Engineer: What surface of the target does this minibinder cover?

Analyst: The target is an MGMT family protein from Bacteria candidate phyla. The 92-residue binder covers a largely hydrophobic helix face, the loop leading into it, and a neighbouring patch containing a tryptophan. All structures and outcomes here are model predictions rather than experimental findings.

Engineer: The target sequence is: MNFRRAVWRLISDIPRGHVATYGQIAAWLGYPRHARMVGRALRSVPSGLPWHRVVNARGGISLRAAVGSVVTQRILLEQEGVRLHRGRVALARHGWEGPVRRRPRWSSATGRRRSGTTKGTYGG

The starting binder is: SDEDADDDAAAAIPLALPFSEFERMFRGGAALVASMVRTGQMTEAGLAKYIRLMKRMVKRQASKMTPMQRRLLEEAIAFDEELLRRLRRRNQ

Predicted starting complex, target first:
Amino acid sequence: MNFRRAVWRLISDIPRGHVATYGQIAAWLGYPRHARMVGRALRSVPSGLPWHRVVNARGGISLRAAVGSVVTQRILLEQEGVRLHRGRVALARHGWEGPVRRRPRWSSATGRRRSGTTKGTYGG
Amino acid sequence: SDEDADDDAAAAIPLALPFSEFERMFRGGAALVASMVRTGQMTEAGLAKYIRLMKRMVKRQASKMTPMQRRLLEEAIAFDEELLRRLRRRNQ
């Protein structure tokens, strides 16, 4: 899966009423210093994907304000119950915690799972 | 404050663009809004607010616009207002 498609898949998982930053998305995909690549991927985002749920590190709306999308993004976020104060989303309130791990977690205390659990990944 | 509405809008209308790019941007934006209204992604209340914000931005920058820029934006707003009127009739 190429980087652009990985970005699109990840943003599709951002829940309604939540946001993620360009930097968070880059880090979750394994490229923590490449937030700009996420922004580039969003310039070609397919119709219907929740591009409006992506904000900058300070919760600010789209760096592409000059293309007329800032008002649209604000409206779509507000419709989801995301409040903006002076053009910024409160990340503590609306931030997405990111994709969940697929592997079970052990209890921190004493539990140990049986050996022989499947290693099942579908790599290709 | 009221005098700092450009900051409150978080964006300014990019008046320095060549007119062909300016026109493409606002026609594309109008098409996107119309599509979102058709699919239900933008609500009646959302469209009403969109129109209010666009009018506010135009009013604040009106003295800096060329006649061609002003006409294009007024036409885009009028299109959105007609869309809102149709949506309100449908929702009655």

Taking that as the working design, what does p.Met42Leu do in the binder?

Analyst: Predicted affinity is about the same, so the change is not kept. The binder's loop residue Met42 rests against target Ile75, whereas the shorter leucine only grazes target Ile75, Leu76 and Gln79. Binder Tyr50 picks up contact with target Ile75, which may compensate.

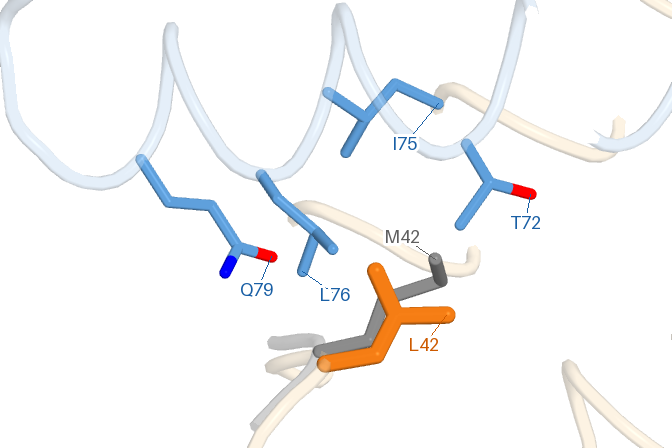
Binder p.Met42Leu is shown with the old side chain gray, the new one orange, and target Thr72, Ile75, Leu76 and Gln79 blue. Dashes in these pictures mark polar contacts in a single prediction; some don't hold up in repeat predictions, and the text doesn't count them.

Engineer: What about p.Thr43His with p.Met54Trp?

Analyst: This mutant leaves predicted affinity level. In the binder's loop, histidine loses threonine's side-chain hydrogen bond to target Gln79 but retains the backbone one. On helix 3, tryptophan reaches target Val67 and Gly68. A loss and a gain may cancel, though the pair cannot establish that.

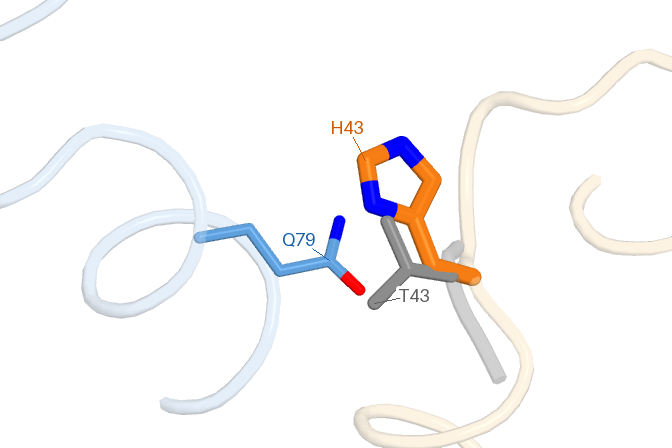
Binder p.Thr43His is shown beside target Gln79.

Engineer: And p.Lys49His?

Analyst: Predicted affinity decreases. Lys49, on binder helix 3, lies against target Ile75 and forms a salt bridge with target Glu78. Histidine, shorter and mostly neutral, keeps only the Ile75 contact. Losing the bridge probably outweighs any relief from repulsion by target Arg74.

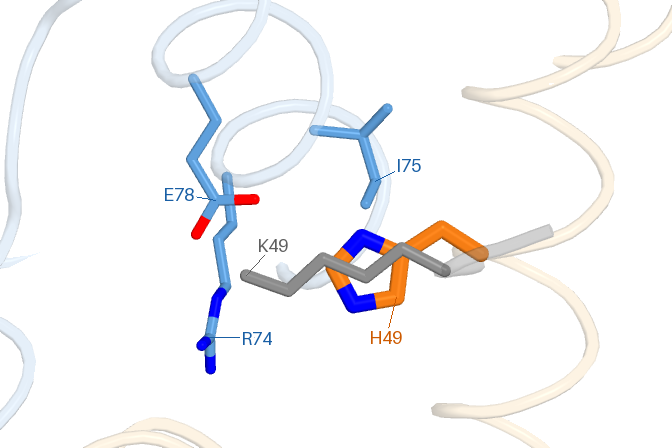
Binder p.Lys49His is shown with target Arg74, Ile75 and Glu78.

Engineer: How does p.Gly46Arg fare?

Analyst: Predicted affinity decreases sharply. Gly46, on binder helix 3, sits just within reach of target Ile75 and Gln79, and with arginine the binder has no reliable placement. The likely reason is that this close approach leaves no room for a long side chain.

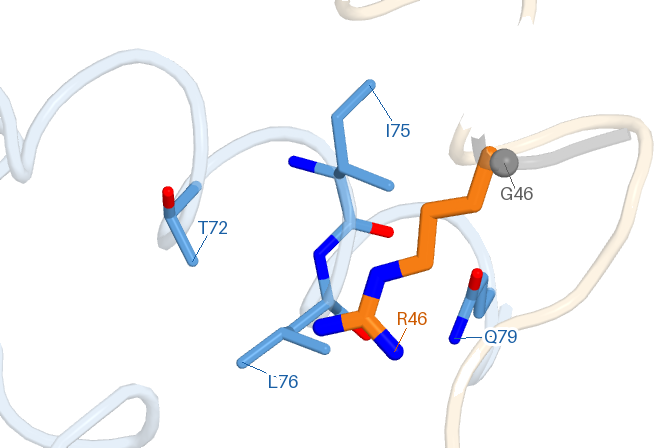
Binder p.Gly46Arg is overlaid on the earlier pose, with target Thr72, Ile75, Leu76 and Gln79.

Engineer: What happens with p.Met42Gln and p.Tyr50Trp?

Analyst: There is a large decrease in predicted affinity. Binder Met42 and Tyr50 normally meet target Ile75 and Val71, respectively, but this mutant's binding arrangement is uncertain. Either added polarity in the loop or added bulk on helix 3 could disturb that hydrophobic fit.

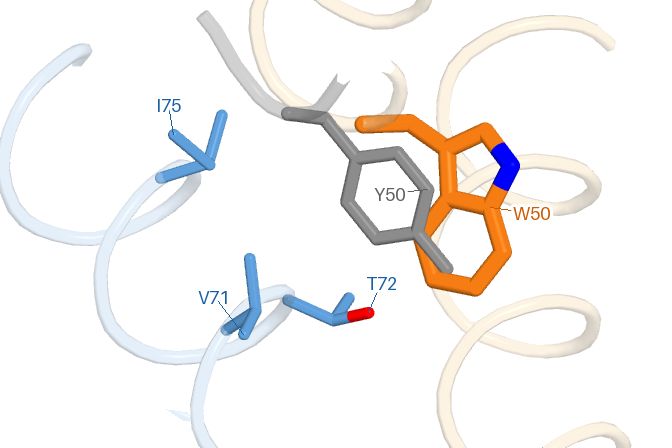
Binder p.Tyr50Trp is overlaid on the earlier pose, with target Val71, Thr72 and Ile75.

Engineer: And p.Phe26Val?

Analyst: Predicted affinity increases greatly, and this becomes the working design. Phe26, on binder helix 2, has no consistent target contact, while valine nestles against target Val67. Neighbouring binder Met25 trades its packing on Val67 for a backbone-to-backbone hydrogen bond with it. The smaller hydrophobic side chain may let the target loop settle closer.

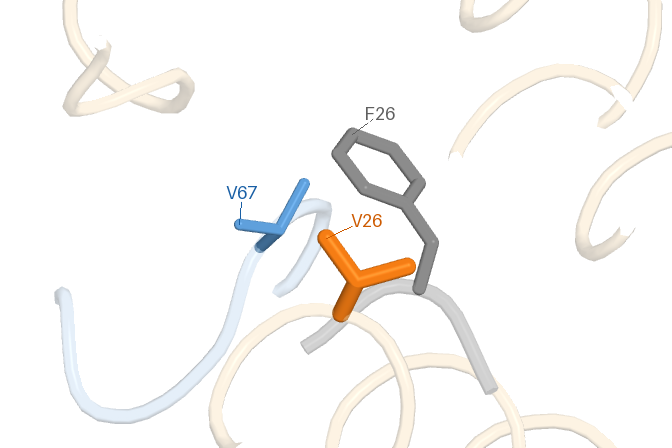
Binder p.Phe26Val is shown beside target Val67.

Engineer: What does p.Tyr50Trp do alone on that background?

Analyst: Predicted affinity decreases steeply. The binder's tyrosine lies against target Val71 and Thr72, and tryptophan leaves no dependable pose, suggesting that its double ring is too large. This change could also account for the earlier paired result, so the effect of glutamine at binder position 42 remains unknown.

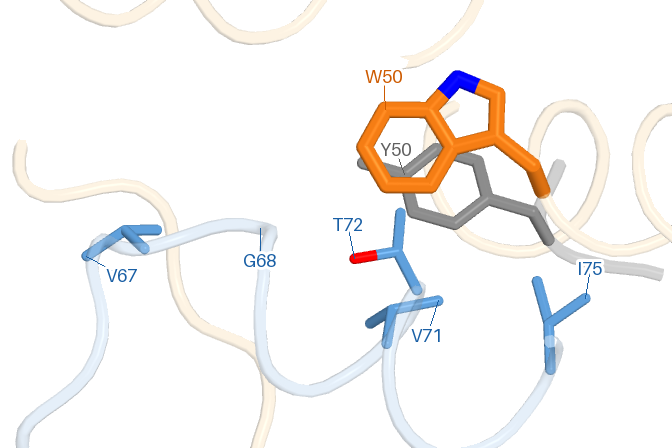
Binder p.Tyr50Trp is shown with target Val67, Gly68, Val71, Thr72 and Ile75.

Engineer: How about p.Met42Thr with p.Gly46His?

Analyst: The pair greatly decreases predicted affinity, and the binder cannot be placed with confidence. Threonine may fall short of target Ile75 and Leu76, which methionine reaches, while histidine may crowd the target helix as arginine seemed to. Neither change is isolated here.

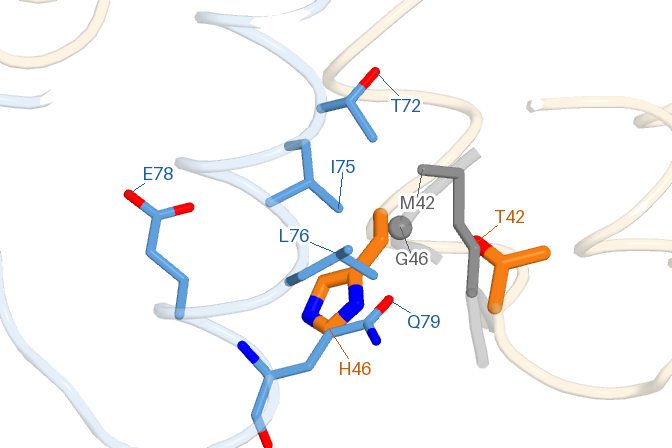
Binder p.Met42Thr and p.Gly46His are overlaid on the earlier pose, with target Thr72, Ile75, Leu76, Glu78 and Gln79.

Engineer: What comes of p.Gly28Tyr?

Analyst: Predicted affinity holds steady, so glycine stays. On binder helix 2, tyrosine turns a marginal contact with target Ala66 into a fuller one. There seems to be room for a ring here, but little to gain from it.

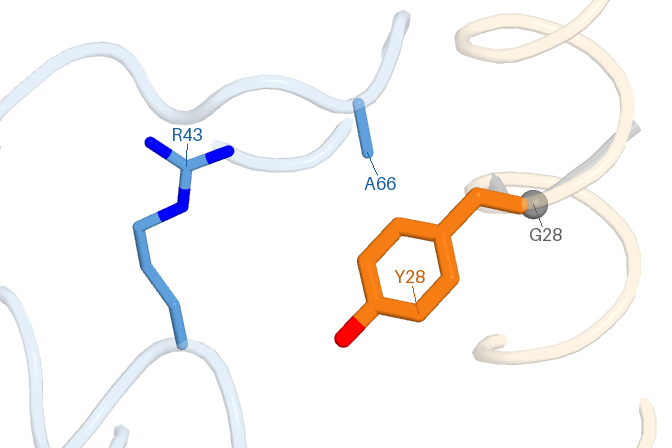
Binder p.Gly28Tyr is shown with target Arg43 and Ala66.

Engineer: And p.Asp6Met with p.Met36Val?

Analyst: A large increase in predicted affinity carries both into the working design. Position 6, on binder helix 1, has no stable target contact before or after. On helix 2, valine keeps methionine's contact with target Leu76 but gives up target Trp51. Meanwhile, binder Leu32 gains target Ser69, and binder Thr39 gains target Ser47 and Gly48. A shorter side chain may let helix 2 sit closer, but neither change can take the credit alone.

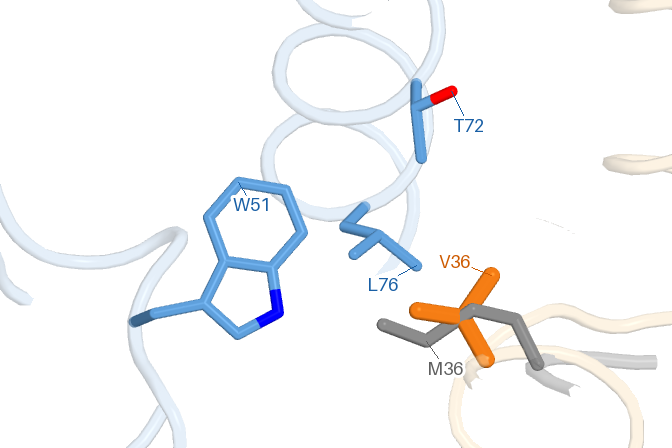
Binder p.Met36Val is shown with target Trp51, Thr72 and Leu76.

Engineer: What does p.Thr43Tyr do?

Analyst: It decreases predicted affinity severely. Binder Thr43 hydrogen-bonds to target Gln79 through both backbone and side chain, while the mutant has no trustworthy pose. Since histidine is tolerated in the earlier pair without the side-chain bond, tyrosine's greater size is the likelier problem.

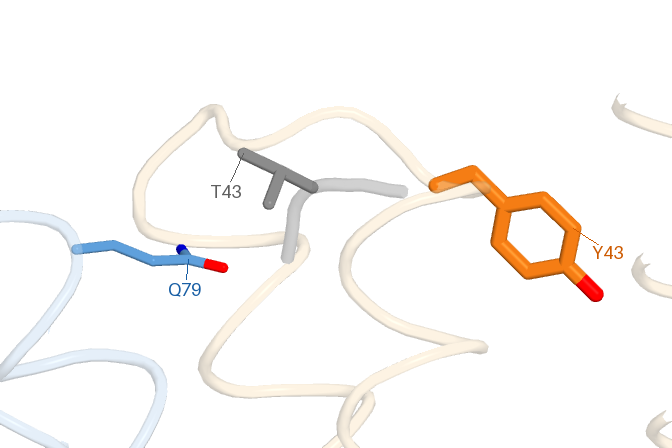
Binder p.Thr43Tyr is overlaid on the earlier pose, beside target Gln79.

Engineer: How do p.Asp4Glu and p.Met25Gln fare together?

Analyst: Predicted affinity is essentially unchanged. On binder helix 1, glutamate preserves aspartate's hydrogen bond to the backbone of target Arg86 and adds some packing there. Glutamine loses target Ala66 but keeps target Ala65 and the backbone bond to target Val67, which needs no side-chain atoms.

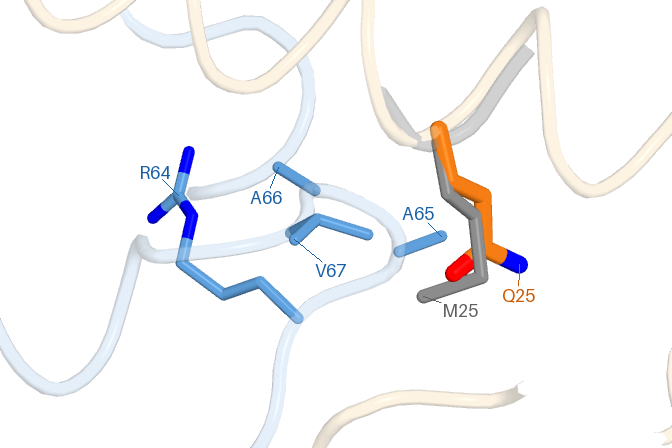
Binder p.Met25Gln is shown with target Arg64, Ala65, Ala66 and Val67.

Engineer: What about p.Ala9Ile with p.Arg38Ala?

Analyst: No clear shift in predicted affinity results. Isoleucine on binder helix 1 presses against target Val71, which alanine only skims, while removing the helix 2 arginine loses a faint contact with target Ser47. The extra hydrophobic contact brings no evident net benefit.

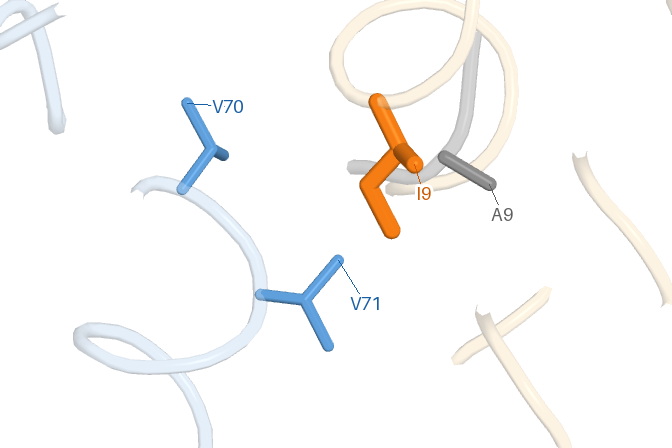
Binder p.Ala9Ile is shown with target Val70 and Val71.

Engineer: And p.Tyr50Leu?

Analyst: Predicted affinity stays about level. In the working design, Tyr50 spans target Gly68, Val71, Thr72 and Ile75. Leucine retains Thr72 and Ile75, suggesting that a smaller hydrophobic group suffices without an aromatic ring.

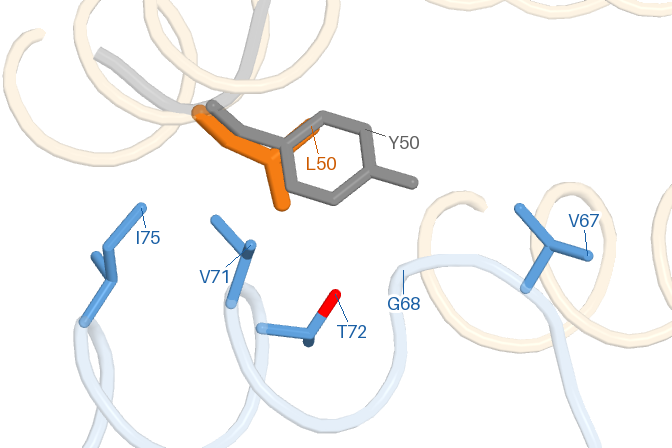
Binder p.Tyr50Leu is shown with target Val67, Gly68, Val71, Thr72 and Ile75.

Engineer: What happens with p.Leu32Asn and p.Thr39Leu?

Analyst: Predicted affinity decreases greatly, and the binder adopts a different pose. On helix 2, Leu32 covers target Trp51, Ser69 and Thr72, and Thr39 meets target Ser47 and Gly48. Afterwards, asparagine merely brushes target Ile75, and the new leucine has no lasting contact. Putting a polar group against the tryptophan is a plausible cause, but either change could contribute.

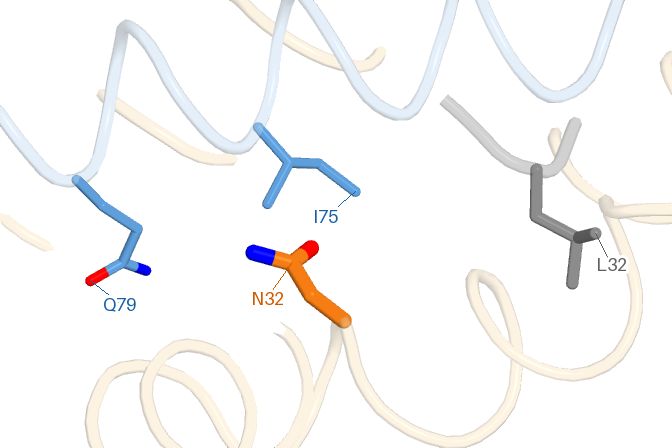
Binder p.Leu32Asn is shown with target Ile75 and Gln79, with the old binder overlaid on the new pose.

Engineer: How about p.Leu15Ala?

Analyst: It makes no appreciable difference to predicted affinity. Neither side chain at this binder loop position consistently touches the target, which probably explains the tolerance.

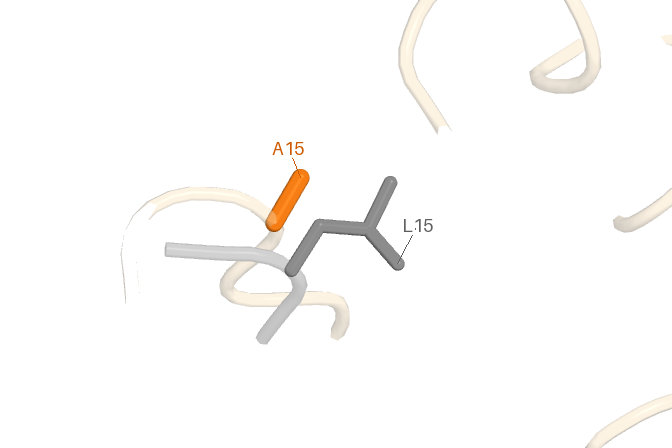
Binder p.Leu15Ala is shown with no target residue near enough to draw.

Engineer: And p.Ala9Gly with p.Ile13Lys?

Analyst: Predicted affinity again stays put. Binder Ala9 and loop residue Ile13 lose their glancing contacts with target Val71 and Val67, respectively, so those appear to matter little.

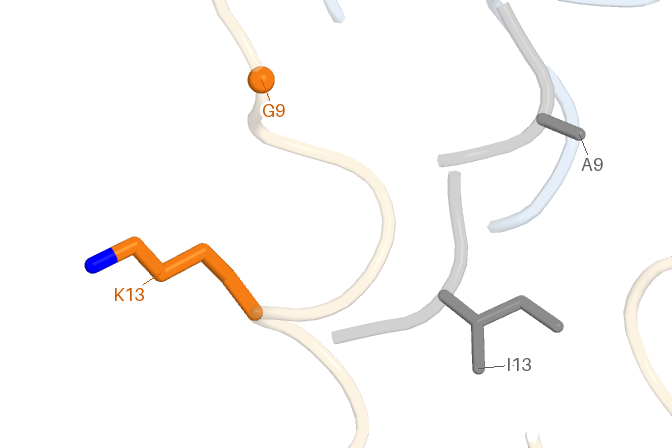
Binder p.Ile13Lys and p.Ala9Gly are shown with the old binder overlaid on the new pose and no target residue near enough to draw.

Engineer: What does p.Tyr50Phe do?

Analyst: Predicted affinity is comparable, so tyrosine stays. Phenylalanine covers the same target residues, Gly68, Val71, Thr72 and Ile75, implying that the hydroxyl is dispensable.

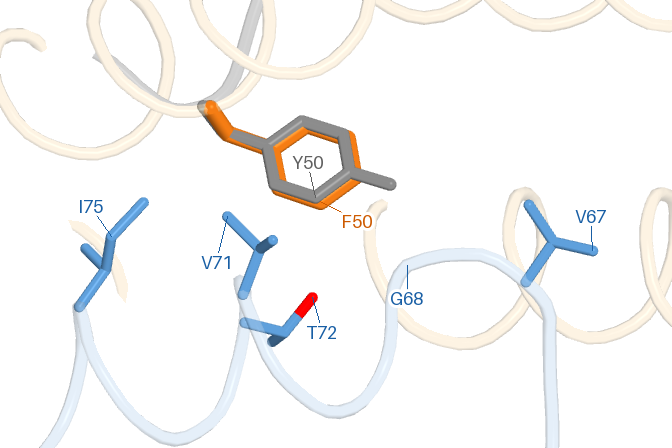
Binder p.Tyr50Phe is shown with target Val67, Gly68, Val71, Thr72 and Ile75.

Engineer: Which design ranks best overall?

Analyst: The one carrying p.Asp6Met, p.Phe26Val and p.Met36Val, with predicted affinity far above the start and a confidently modelled interface. Its sequence is: SDEDAMDDAAAAIPLALPFSEFERMVRGGAALVASVVRTGQMTEAGLAKYIRLMKRMVKRQASKMTPMQRRLLEEAIAFDEELLRRLRRRNQ

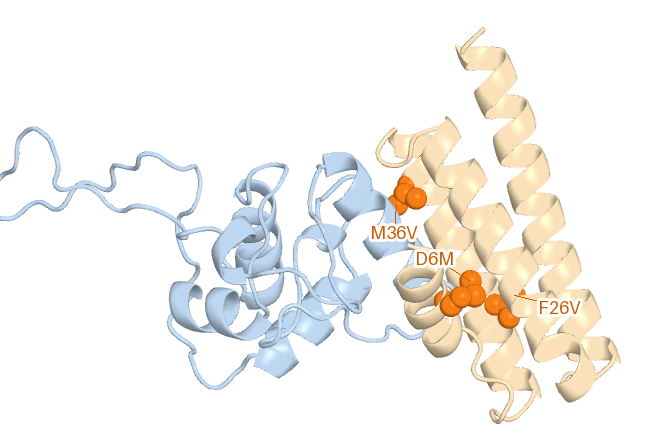
The final complex is shown with the target pale blue, the binder pale orange, and side chains that differ from the start as orange spheres.

Engineer: So what does this target want from a binder?

Analyst: The predictions favor moderately sized, largely hydrophobic side chains over target Val71, Thr72, Ile75 and Leu76, supplied by binder Leu32, Val36, Met42, Tyr50 and Leu53. Leucine also serves at position 42, and leucine or phenylalanine at 50. At target Val67, they favor a compact valine at binder position 26 beside a backbone hydrogen bond from position 25.

Around that core, the favored design pairs binder Lys49 with target Glu78, binder Thr43 with target Gln79, and binder Thr39 with target Ser47 and Gly48. Glycine is the preferred residue at binder position 46.

In the binder, the predictions argue against bulk at 46, tryptophan at 50, tyrosine at 43, giving up the Lys49 salt bridge, and combining asparagine at 32 with leucine at 39. They favor a close fit at the core over larger side chains at the edges.